Student: The target is hypoxanthine DNA glycosylase from Methanosarcina barkeri, and the site is a patch of helices with adjoining loops.

Its sequence is: MKKQGFPPVIDENTEILILGSLPGDVSIRKHQYYGHPGNDFWRLLGSIIGEDLQSINYQNRLEALKRNKIGLWDVFKAGKREGNEDTKIKDEEINQFSILKDMAPNLKLVLFNGKKSGEYEPILRAMGYETKILLSSSGANRRSLKSRKSGWAEAFKR

The starting minibinder, 90 residues long, is: VSEEKIRQLREILEEWGRLDVVEEVMELIPRFTEKELARLELIIDWMLEIKEKIRKAKDGEDKGEYKQIMRHIIEALVLFLAEVRRRREQ

Here is the predicted structure of the unmutated complex.
């Protein structure tokens, strides 16, 4: 059964968009981006923006992103995946990124959270955005915690 | 943008059934700003890279994935041309 991605979290003030691939099963059940407790996304992003995102509820996490002009979305509108591994996504349907021109007219920088989403960098570059590919926030990347945190911090610099 | 890159763009768009886009590029390009020319060149460079990935793909799923990326790059070109046309009308 194909799993559906979430609608984008963006607005007219969004300047940075973080693109994942497709939400995992826990995230889908919670209806929350990066809902799996093993994912380091909220801790990493919190350290970068100087706010404790880990300890607050999801709605307040989204409000913090909005204040910091950061949006969320995924590359895939839909796909088939067993488990949560990006390398096992099949029958992908790509989101229509053209809506970003209307819904987030101030968007300048697109950050891909992981290699799978990063394969789609050419599309966002062709649309005129600056792009960078992040080491994934997945808990599987904890061996690289310091270099990952440093890489994330550098990427958020314009 | 070089005559060679324009020929390569035409060749790709013809293969993808989009000669209409070639015609629009040729209509608008005399009025492109330097930034618009640079963006067109970037788009062509990505199209060439994806064309090469399609050619080298050994797995039908990988080939299909790259083809989907190409279709989206072509759509980005169409959007870019619409932006140029809107600038002219201001």
């Amino acid at each position: 059964m194909k799993k559906q991605g979430f609608p984008p979290v963006i607005d007219e003030n969004t300047e940075i968009l973080i693109l994942g691939s497709l939400p995992g099963d826990v995230s889908i059940r919670k209806h929350q981006y990066y809902g799996h407790p093993g994912n380091d996304f909220w801790r990493l992003l919190g350290s970068i923006i100087g706010e404790d995102l880990q300890s607050i509820n999801y709605q307040n996490r989204l409000e913090a992103l909005k204040r910091n002009k950061i949006g969320l979305w995924d590359v895939f509108k839909a796909g088939k995946r067993e488990g949560n591994e990006d390398t096992k996504i099949k029958d992908e349907e790509i989101n229509q990124f053209s809506i970003l021109k209307d819904m987030a007219p101030n968007l300048k920088l697109v950050l891909f959270n992981g290699k799978k989403s990063g394969e789609y960098e050419p599309i966002l570059r062709a649309m005129g955005y600056e792009t960078k590919i992040l080491l994934s926030s997945s808990g599987a990347n904890r061996r690289s915690l310091k270099s990952r945190k440093s890489g994330w911090a550098e990427a958020f610099k314009r | 943008v070089s005559e060679e890159k324009i020929r390569q763009l035409r060749e790709i768009l013809e293969e993808w059934g989009r000669l209409d886009v070639v015609e629009e590029v040729m209509e608008l390009i005399p009025r492109f700003t330097e930034k618009e020319l640079a963006r067109l060149e970037l788009i062509i460079d990505w199209m060439l890279e994806i064309k090469e990935k399609i050619r080298k793909a050994k797995d039908g799923e990988d080939k299909g994935e790259y083809k989907q990326i190409m279709r989206h790059i072509i759509e980005a070109l169409v959007l870019f041309l619409a932006e140029v046309r809107r600038r002219r009308e201001q």

How do they meet?

Tutor: Every structure here is predicted, and each binding outcome is computed from those models rather than measured. The binder's third and fourth helices cover a largely nonpolar surface formed by target Ile94, Tyr120, Pro122, Ile123, Ala126 and Met127. Around it lie the target's charged Glu92, Lys101, Lys116 and Glu119. Each round makes one mutation in the parent, the best design so far.

Student: What happens with arginine in place of the binder's Glu65, on helix 4?

Tutor: Computed binding goes up sharply. The glutamate forms a salt bridge with target Lys116 and a hydrogen bond to Tyr120, but sits near the negative Glu92 and Glu119. Arginine pairs with Glu119 and still rests against Tyr120. Although it is close to the positive Lys116, this neighbourhood seems to prefer a positive side chain. This variant becomes the parent.

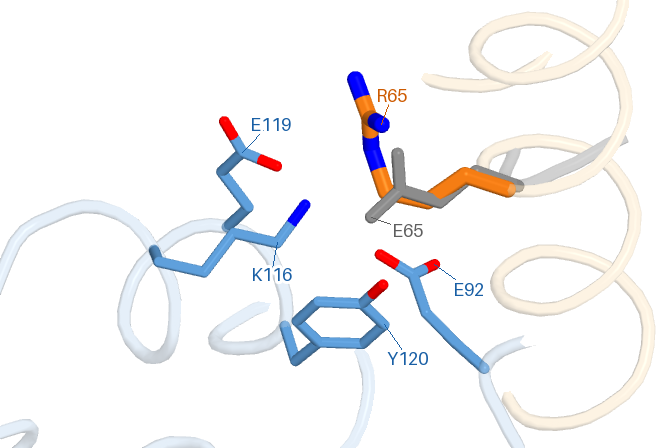
Arginine (orange) in place of Glu65 (gray), with target Glu92, Lys116, Glu119 and Tyr120 in blue. These views use one predicted model apiece and draw its polar contacts as dashes; some don't hold up in repeat predictions, and the text doesn't count them.

Student: And alanine in place of Ile50, on helix 3?

Tutor: It is predicted to bind worse. Isoleucine only grazes target Pro122, and alanine makes no lasting contact. Elsewhere, binder Trp46 takes over from Leu42 against target Arg125, and binder Leu79 shifts from target Lys101 to Ser98. These changes do not clearly explain the loss.

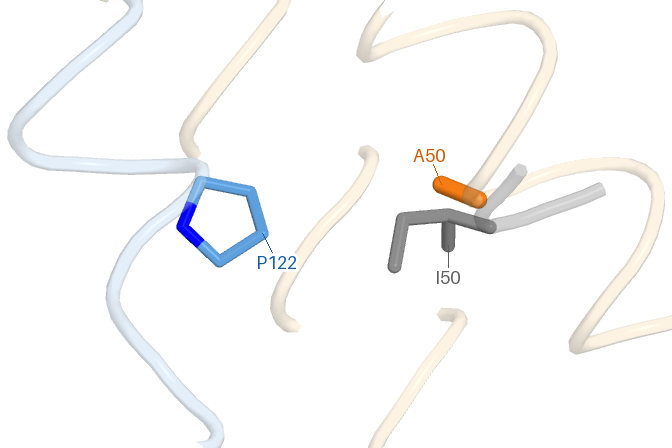
Alanine in place of Ile50, with target Pro122.

Student: What about arginine in place of Glu61, on helix 4?

Tutor: Predicted binding is essentially unchanged. A glancing contact with target Lys90 gives way to a hydrogen bond to the backbone of Ile89. That bond to a loop apparently adds little, and the parent keeps Glu61.

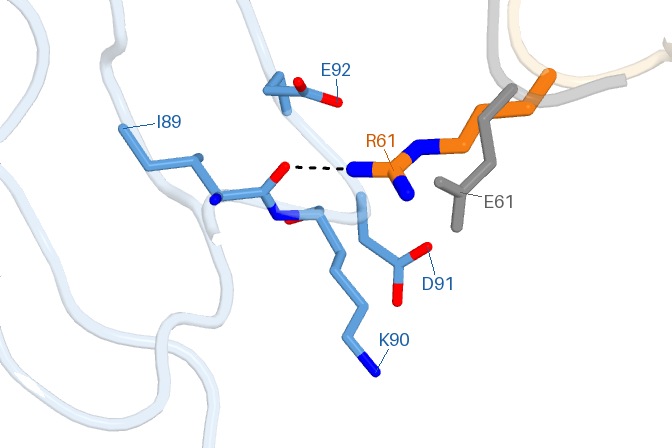
Arginine in place of Glu61, with target Ile89, Lys90, Asp91 and Glu92.

Student: How does glutamate in place of Ala76, on the same helix, fare?

Tutor: The modelled interface deteriorates badly. Both residues lie against target Ala126 and Met127, but glutamate brings bulk and an unpaired charge to a nonpolar spot, probably a costly combination. Binder Arg39 also loses its packing against target Met127 and Gly128, and binder Gln68 loses its hydrogen bond to the backbone of target Ile94.

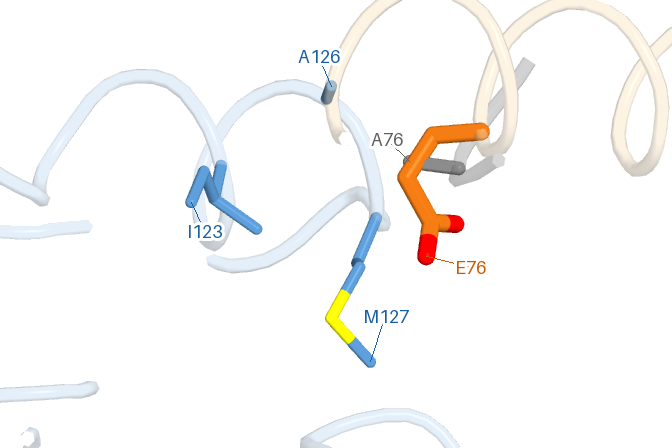
Glutamate in place of Ala76, with target Ile123, Ala126 and Met127.

Student: What does valine in place of Arg65 do?

Tutor: Computed binding goes down. Valine still touches target Tyr120 but cannot form the salt bridge with Glu119, and binder Gln68 loses its hydrogen bond here too. Nonpolar contact alone seems to supply only part of what arginine offers.

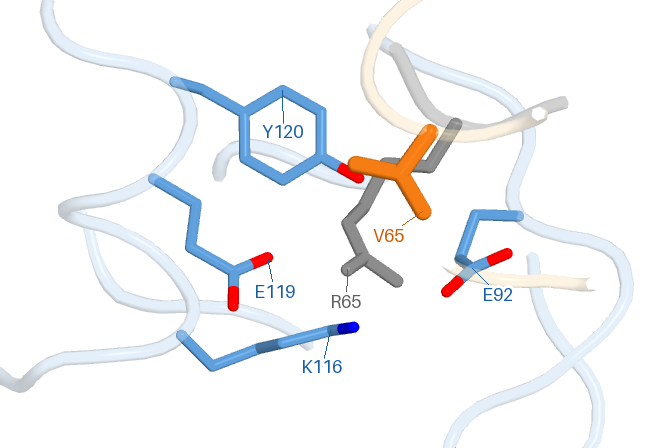
Valine in place of Arg65, with target Glu92, Lys116, Glu119 and Tyr120.

Student: And leucine in place of His72, on helix 4?

Tutor: It comes out far behind in the prediction. Leucine meets the same target residues as histidine, Ile94 and Ile123, so the direct contacts do not explain it. Elsewhere, binder Gln68 loses its bond to Ile94 and binder Leu79 leaves target Lys101, though neither is established as the cause.

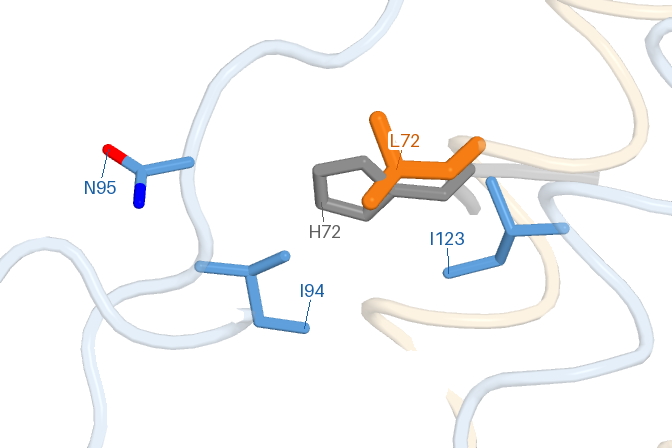
Leucine in place of His72, with target Ile94, Asn95 and Ile123.

Student: This round has glutamine in place of Arg39, on helix 3. What follows?

Tutor: The modelled interface improves. Arginine hydrogen-bonds to the backbone of target Ala126 and Met127 and leans on Met127 and Gly128, but holds its positive charge near Lys101. Glutamine gives up that packing and bonds to the backbone of Arg125 and Ala126. Its neutral amide plausibly keeps the benefit of hydrogen bonding without the repulsion. Gln39 joins Arg65 in the parent.

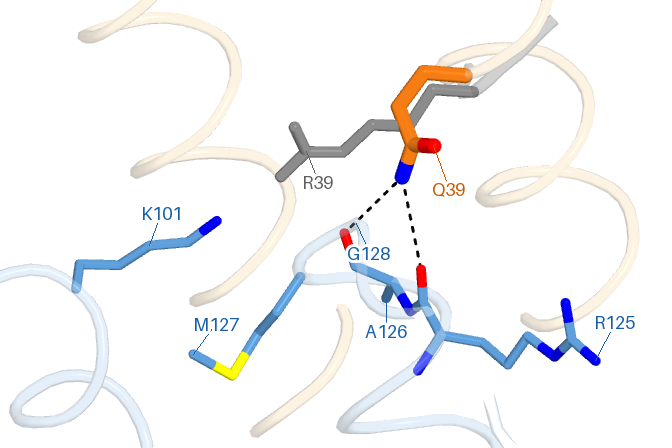
Glutamine in place of Arg39, with target Lys101, Arg125, Ala126, Met127 and Gly128.

Student: What about arginine in place of His72?

Tutor: Predicted binding is greatly reduced. Arginine keeps the contacts with target Ile94 and Ile123 and even adds a hydrogen bond to the Ile94 backbone, so the contacts alone give no reason. Shielding a charged group from water beside those nonpolar side chains may cost more than the bond returns.

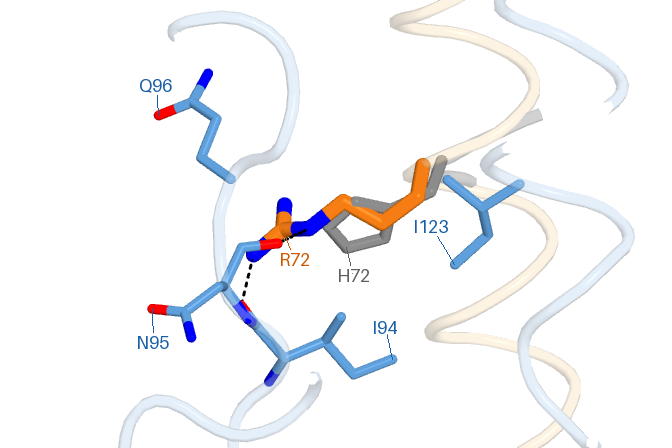
Arginine in place of His72, with target Ile94, Asn95, Gln96 and Ile123.

Student: And leucine in place of Trp46, on helix 3?

Tutor: That design is predicted to bind better. In the parent, tryptophan rests only on target Pro122, whereas leucine reaches Pro122, Arg125 and Ala126. The smaller, branched side chain appears to fit this helical surface more closely than the broad ring. Although binder Gln68 loses its bond to target Ile94, Leu46 is carried forward.

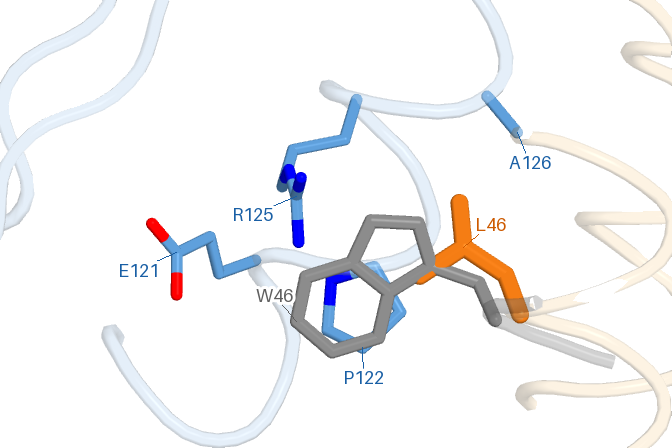
Leucine in place of Trp46, with target Glu121, Pro122, Arg125 and Ala126.

Student: What comes of glycine in place of Glu61?

Tutor: Computed binding stays about level. In this parent, Glu61 touches target Lys90 and forms a salt bridge with it, but also lies near the negative Glu92. Glycine makes no stable contact, so the lost attraction and lost repulsion may cancel. Glu61 stays.

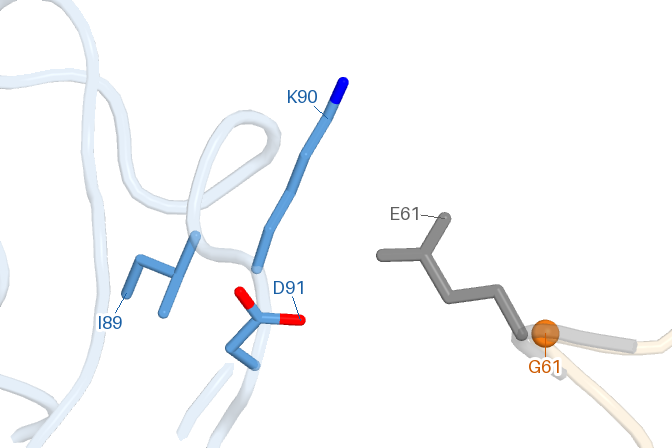
Glycine in place of Glu61, with target Ile89, Lys90 and Asp91.

Student: How about glutamate in place of Ile50?

Tutor: It ties roughly with the parent in the prediction and is not kept. Either side chain only brushes target Pro122, so the charge can probably remain in water at the edge of the interface.

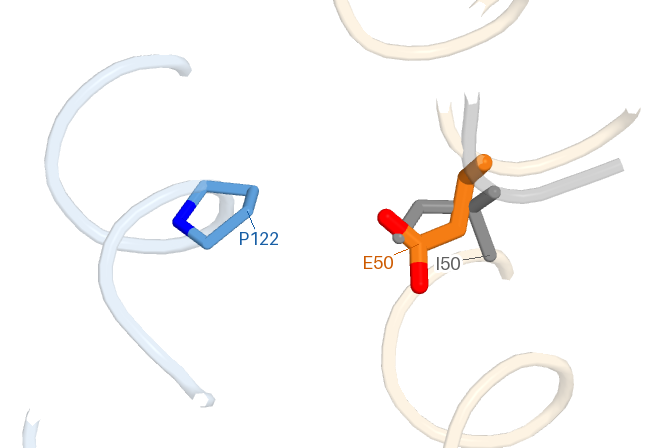
Glutamate in place of Ile50, with target Pro122.

Student: And valine in place of Ile43, also on helix 3?

Tutor: Predicted binding hardly moves. Valine is one carbon smaller yet preserves the contact with target Ala126, suggesting that the extra carbon contributes little. The parent retains isoleucine.

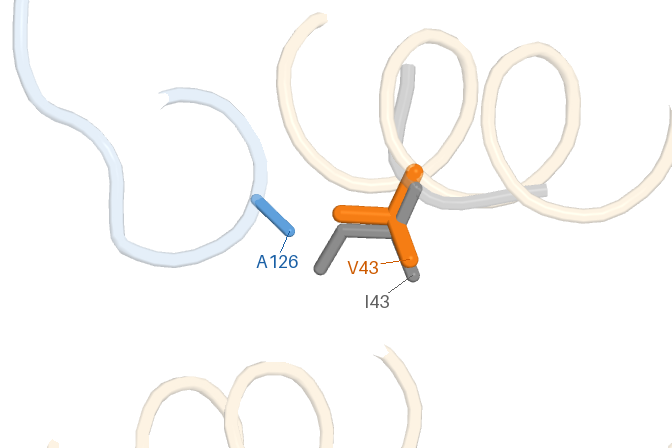
Valine in place of Ile43, with target Ala126.

Student: What does leucine in place of Ile50 give?

Tutor: The modelled interface is about as good as before, and the parent stands. Moving the side chain's branch leaves the contact with target Pro122 just as marginal.

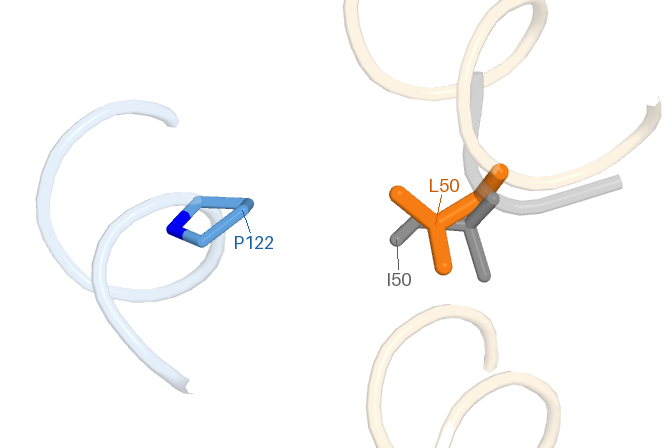
Leucine in place of Ile50, with target Pro122.

Student: What about arginine in place of Ile69, on helix 4?

Tutor: This mutation comes out behind in the prediction. Isoleucine sits against target Tyr120 and Ile123. Arginine keeps Tyr120, loses Ile123, and engages Glu119 through a salt bridge and a backbone hydrogen bond. Meanwhile binder Arg65 leaves Glu119 and Tyr120 to pair with target Glu92. The arginines seem to compete for one partner, and a new contact between binder Ile73 and target Ile123 apparently cannot compensate.

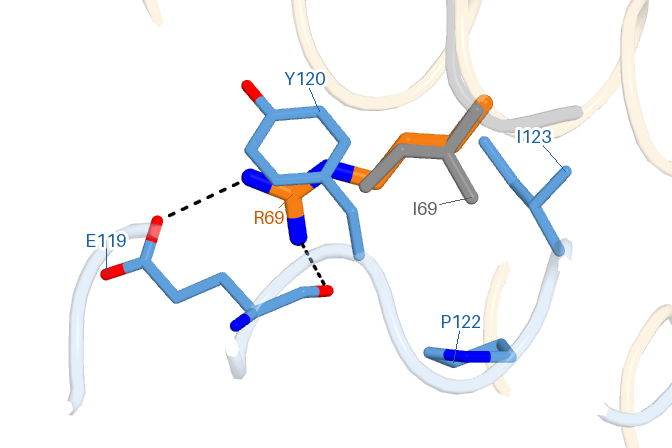
Arginine in place of Ile69, with target Glu119, Tyr120, Pro122 and Ile123.

Student: And leucine in place of Ala76?

Tutor: Predicted binding is reduced. Leucine keeps target Met127 but trades Ala126 for Ile123. Binder Ile50 and Arg65 gain some packing, yet Gln39 loses its bond to target Arg125, and binder Ile43 and Leu79 come away from target Ala126 and Ser98, respectively. Together with the glutamate result, this suggests there is little room here, even for a nonpolar side chain.

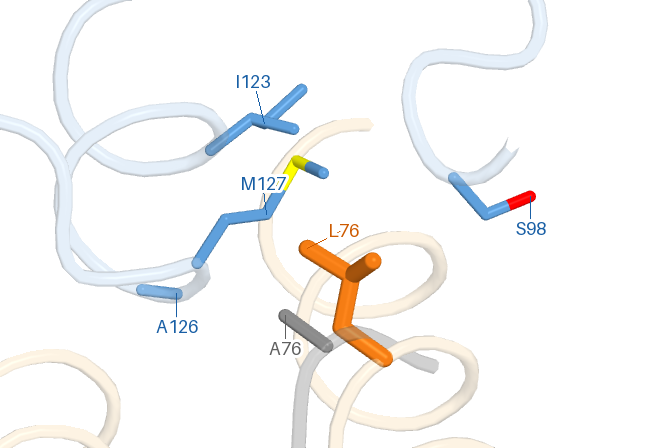
Leucine in place of Ala76, with target Ser98, Ile123, Ala126 and Met127.

Student: What happens with glycine in place of Ile50?

Tutor: Computed binding is about the same, so Ile50 remains. The faint contact with target Pro122 disappears at no evident cost. Alanine's earlier loss comes in a parent with Arg39 and Trp46, so the surroundings may matter, but the contacts do not settle why.

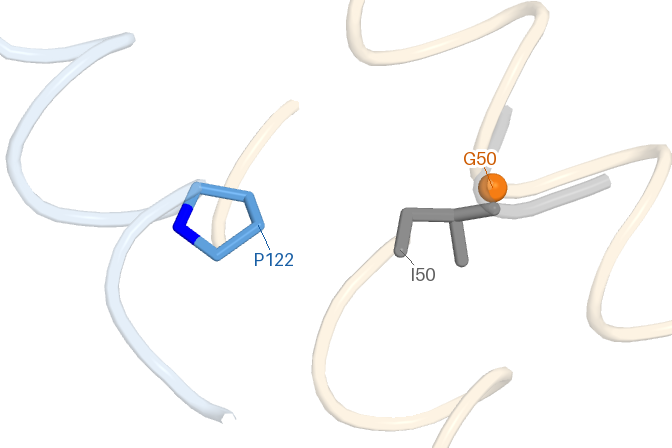
Glycine in place of Ile50, with target Pro122.

Student: And leucine in place of His72, now in the current parent?

Tutor: This time predicted binding is roughly unchanged, and histidine stays. Both side chains again touch target Ile94 and Ile123. This parent already lacks the Gln68 hydrogen bond lost in the earlier leucine round, which might account for some of the difference. A mutation's effect in one parent need not transfer to another.

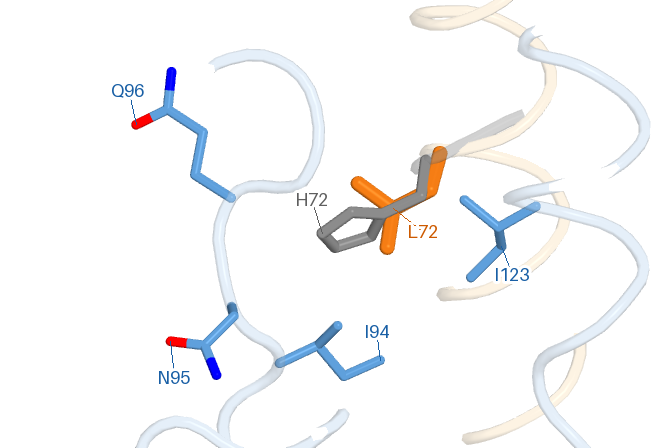
Leucine in place of His72, with target Ile94, Asn95, Gln96 and Ile123.

Student: Which design is best overall?

Tutor: The one with glutamine in place of Arg39, leucine in place of Trp46 and arginine in place of Glu65. It is predicted to bind far better than the start, and its interface is modelled with confidence.

Its sequence is: VSEEKIRQLREILEEWGRLDVVEEVMELIPRFTEKELAQLELIIDLMLEIKEKIRKAKDGEDKGRYKQIMRHIIEALVLFLAEVRRRREQ

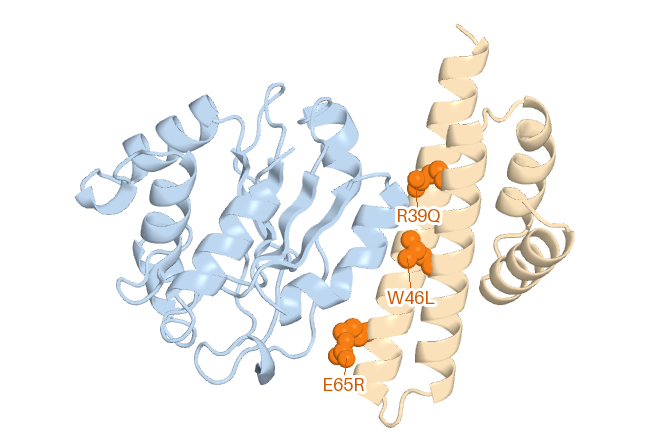
The whole final complex, with the target pale blue, the binder pale orange and side chains that differ from the start as orange spheres.

Student: So what does this target want from a binder?

Tutor: The predictions favor a closely fitted nonpolar centre. That means leucine at binder position 46 against target Pro122, Arg125 and Ala126, isoleucine at 69 against Tyr120 and Ile123, and a small alanine at 76 against Ala126 and Met127. Isoleucine or valine serves at 43. Histidine is the safest choice at 72, where leucine's effect depends on the parent.

Around that centre, they favor arginine at 65 to pair with target Glu119, and neutral glutamine at 39 to bond with the target backbone. Binder Gln68, Ile73 and Leu79 add packing, and Glu83 pairs with target Lys101, but no round varies them. Position 61 is tolerant, as is 50 in the final parent. The predictions argue against glutamate at 65, arginine at 39, 69 or 72, tryptophan at 46, and added bulk at 76, whether charged or nonpolar.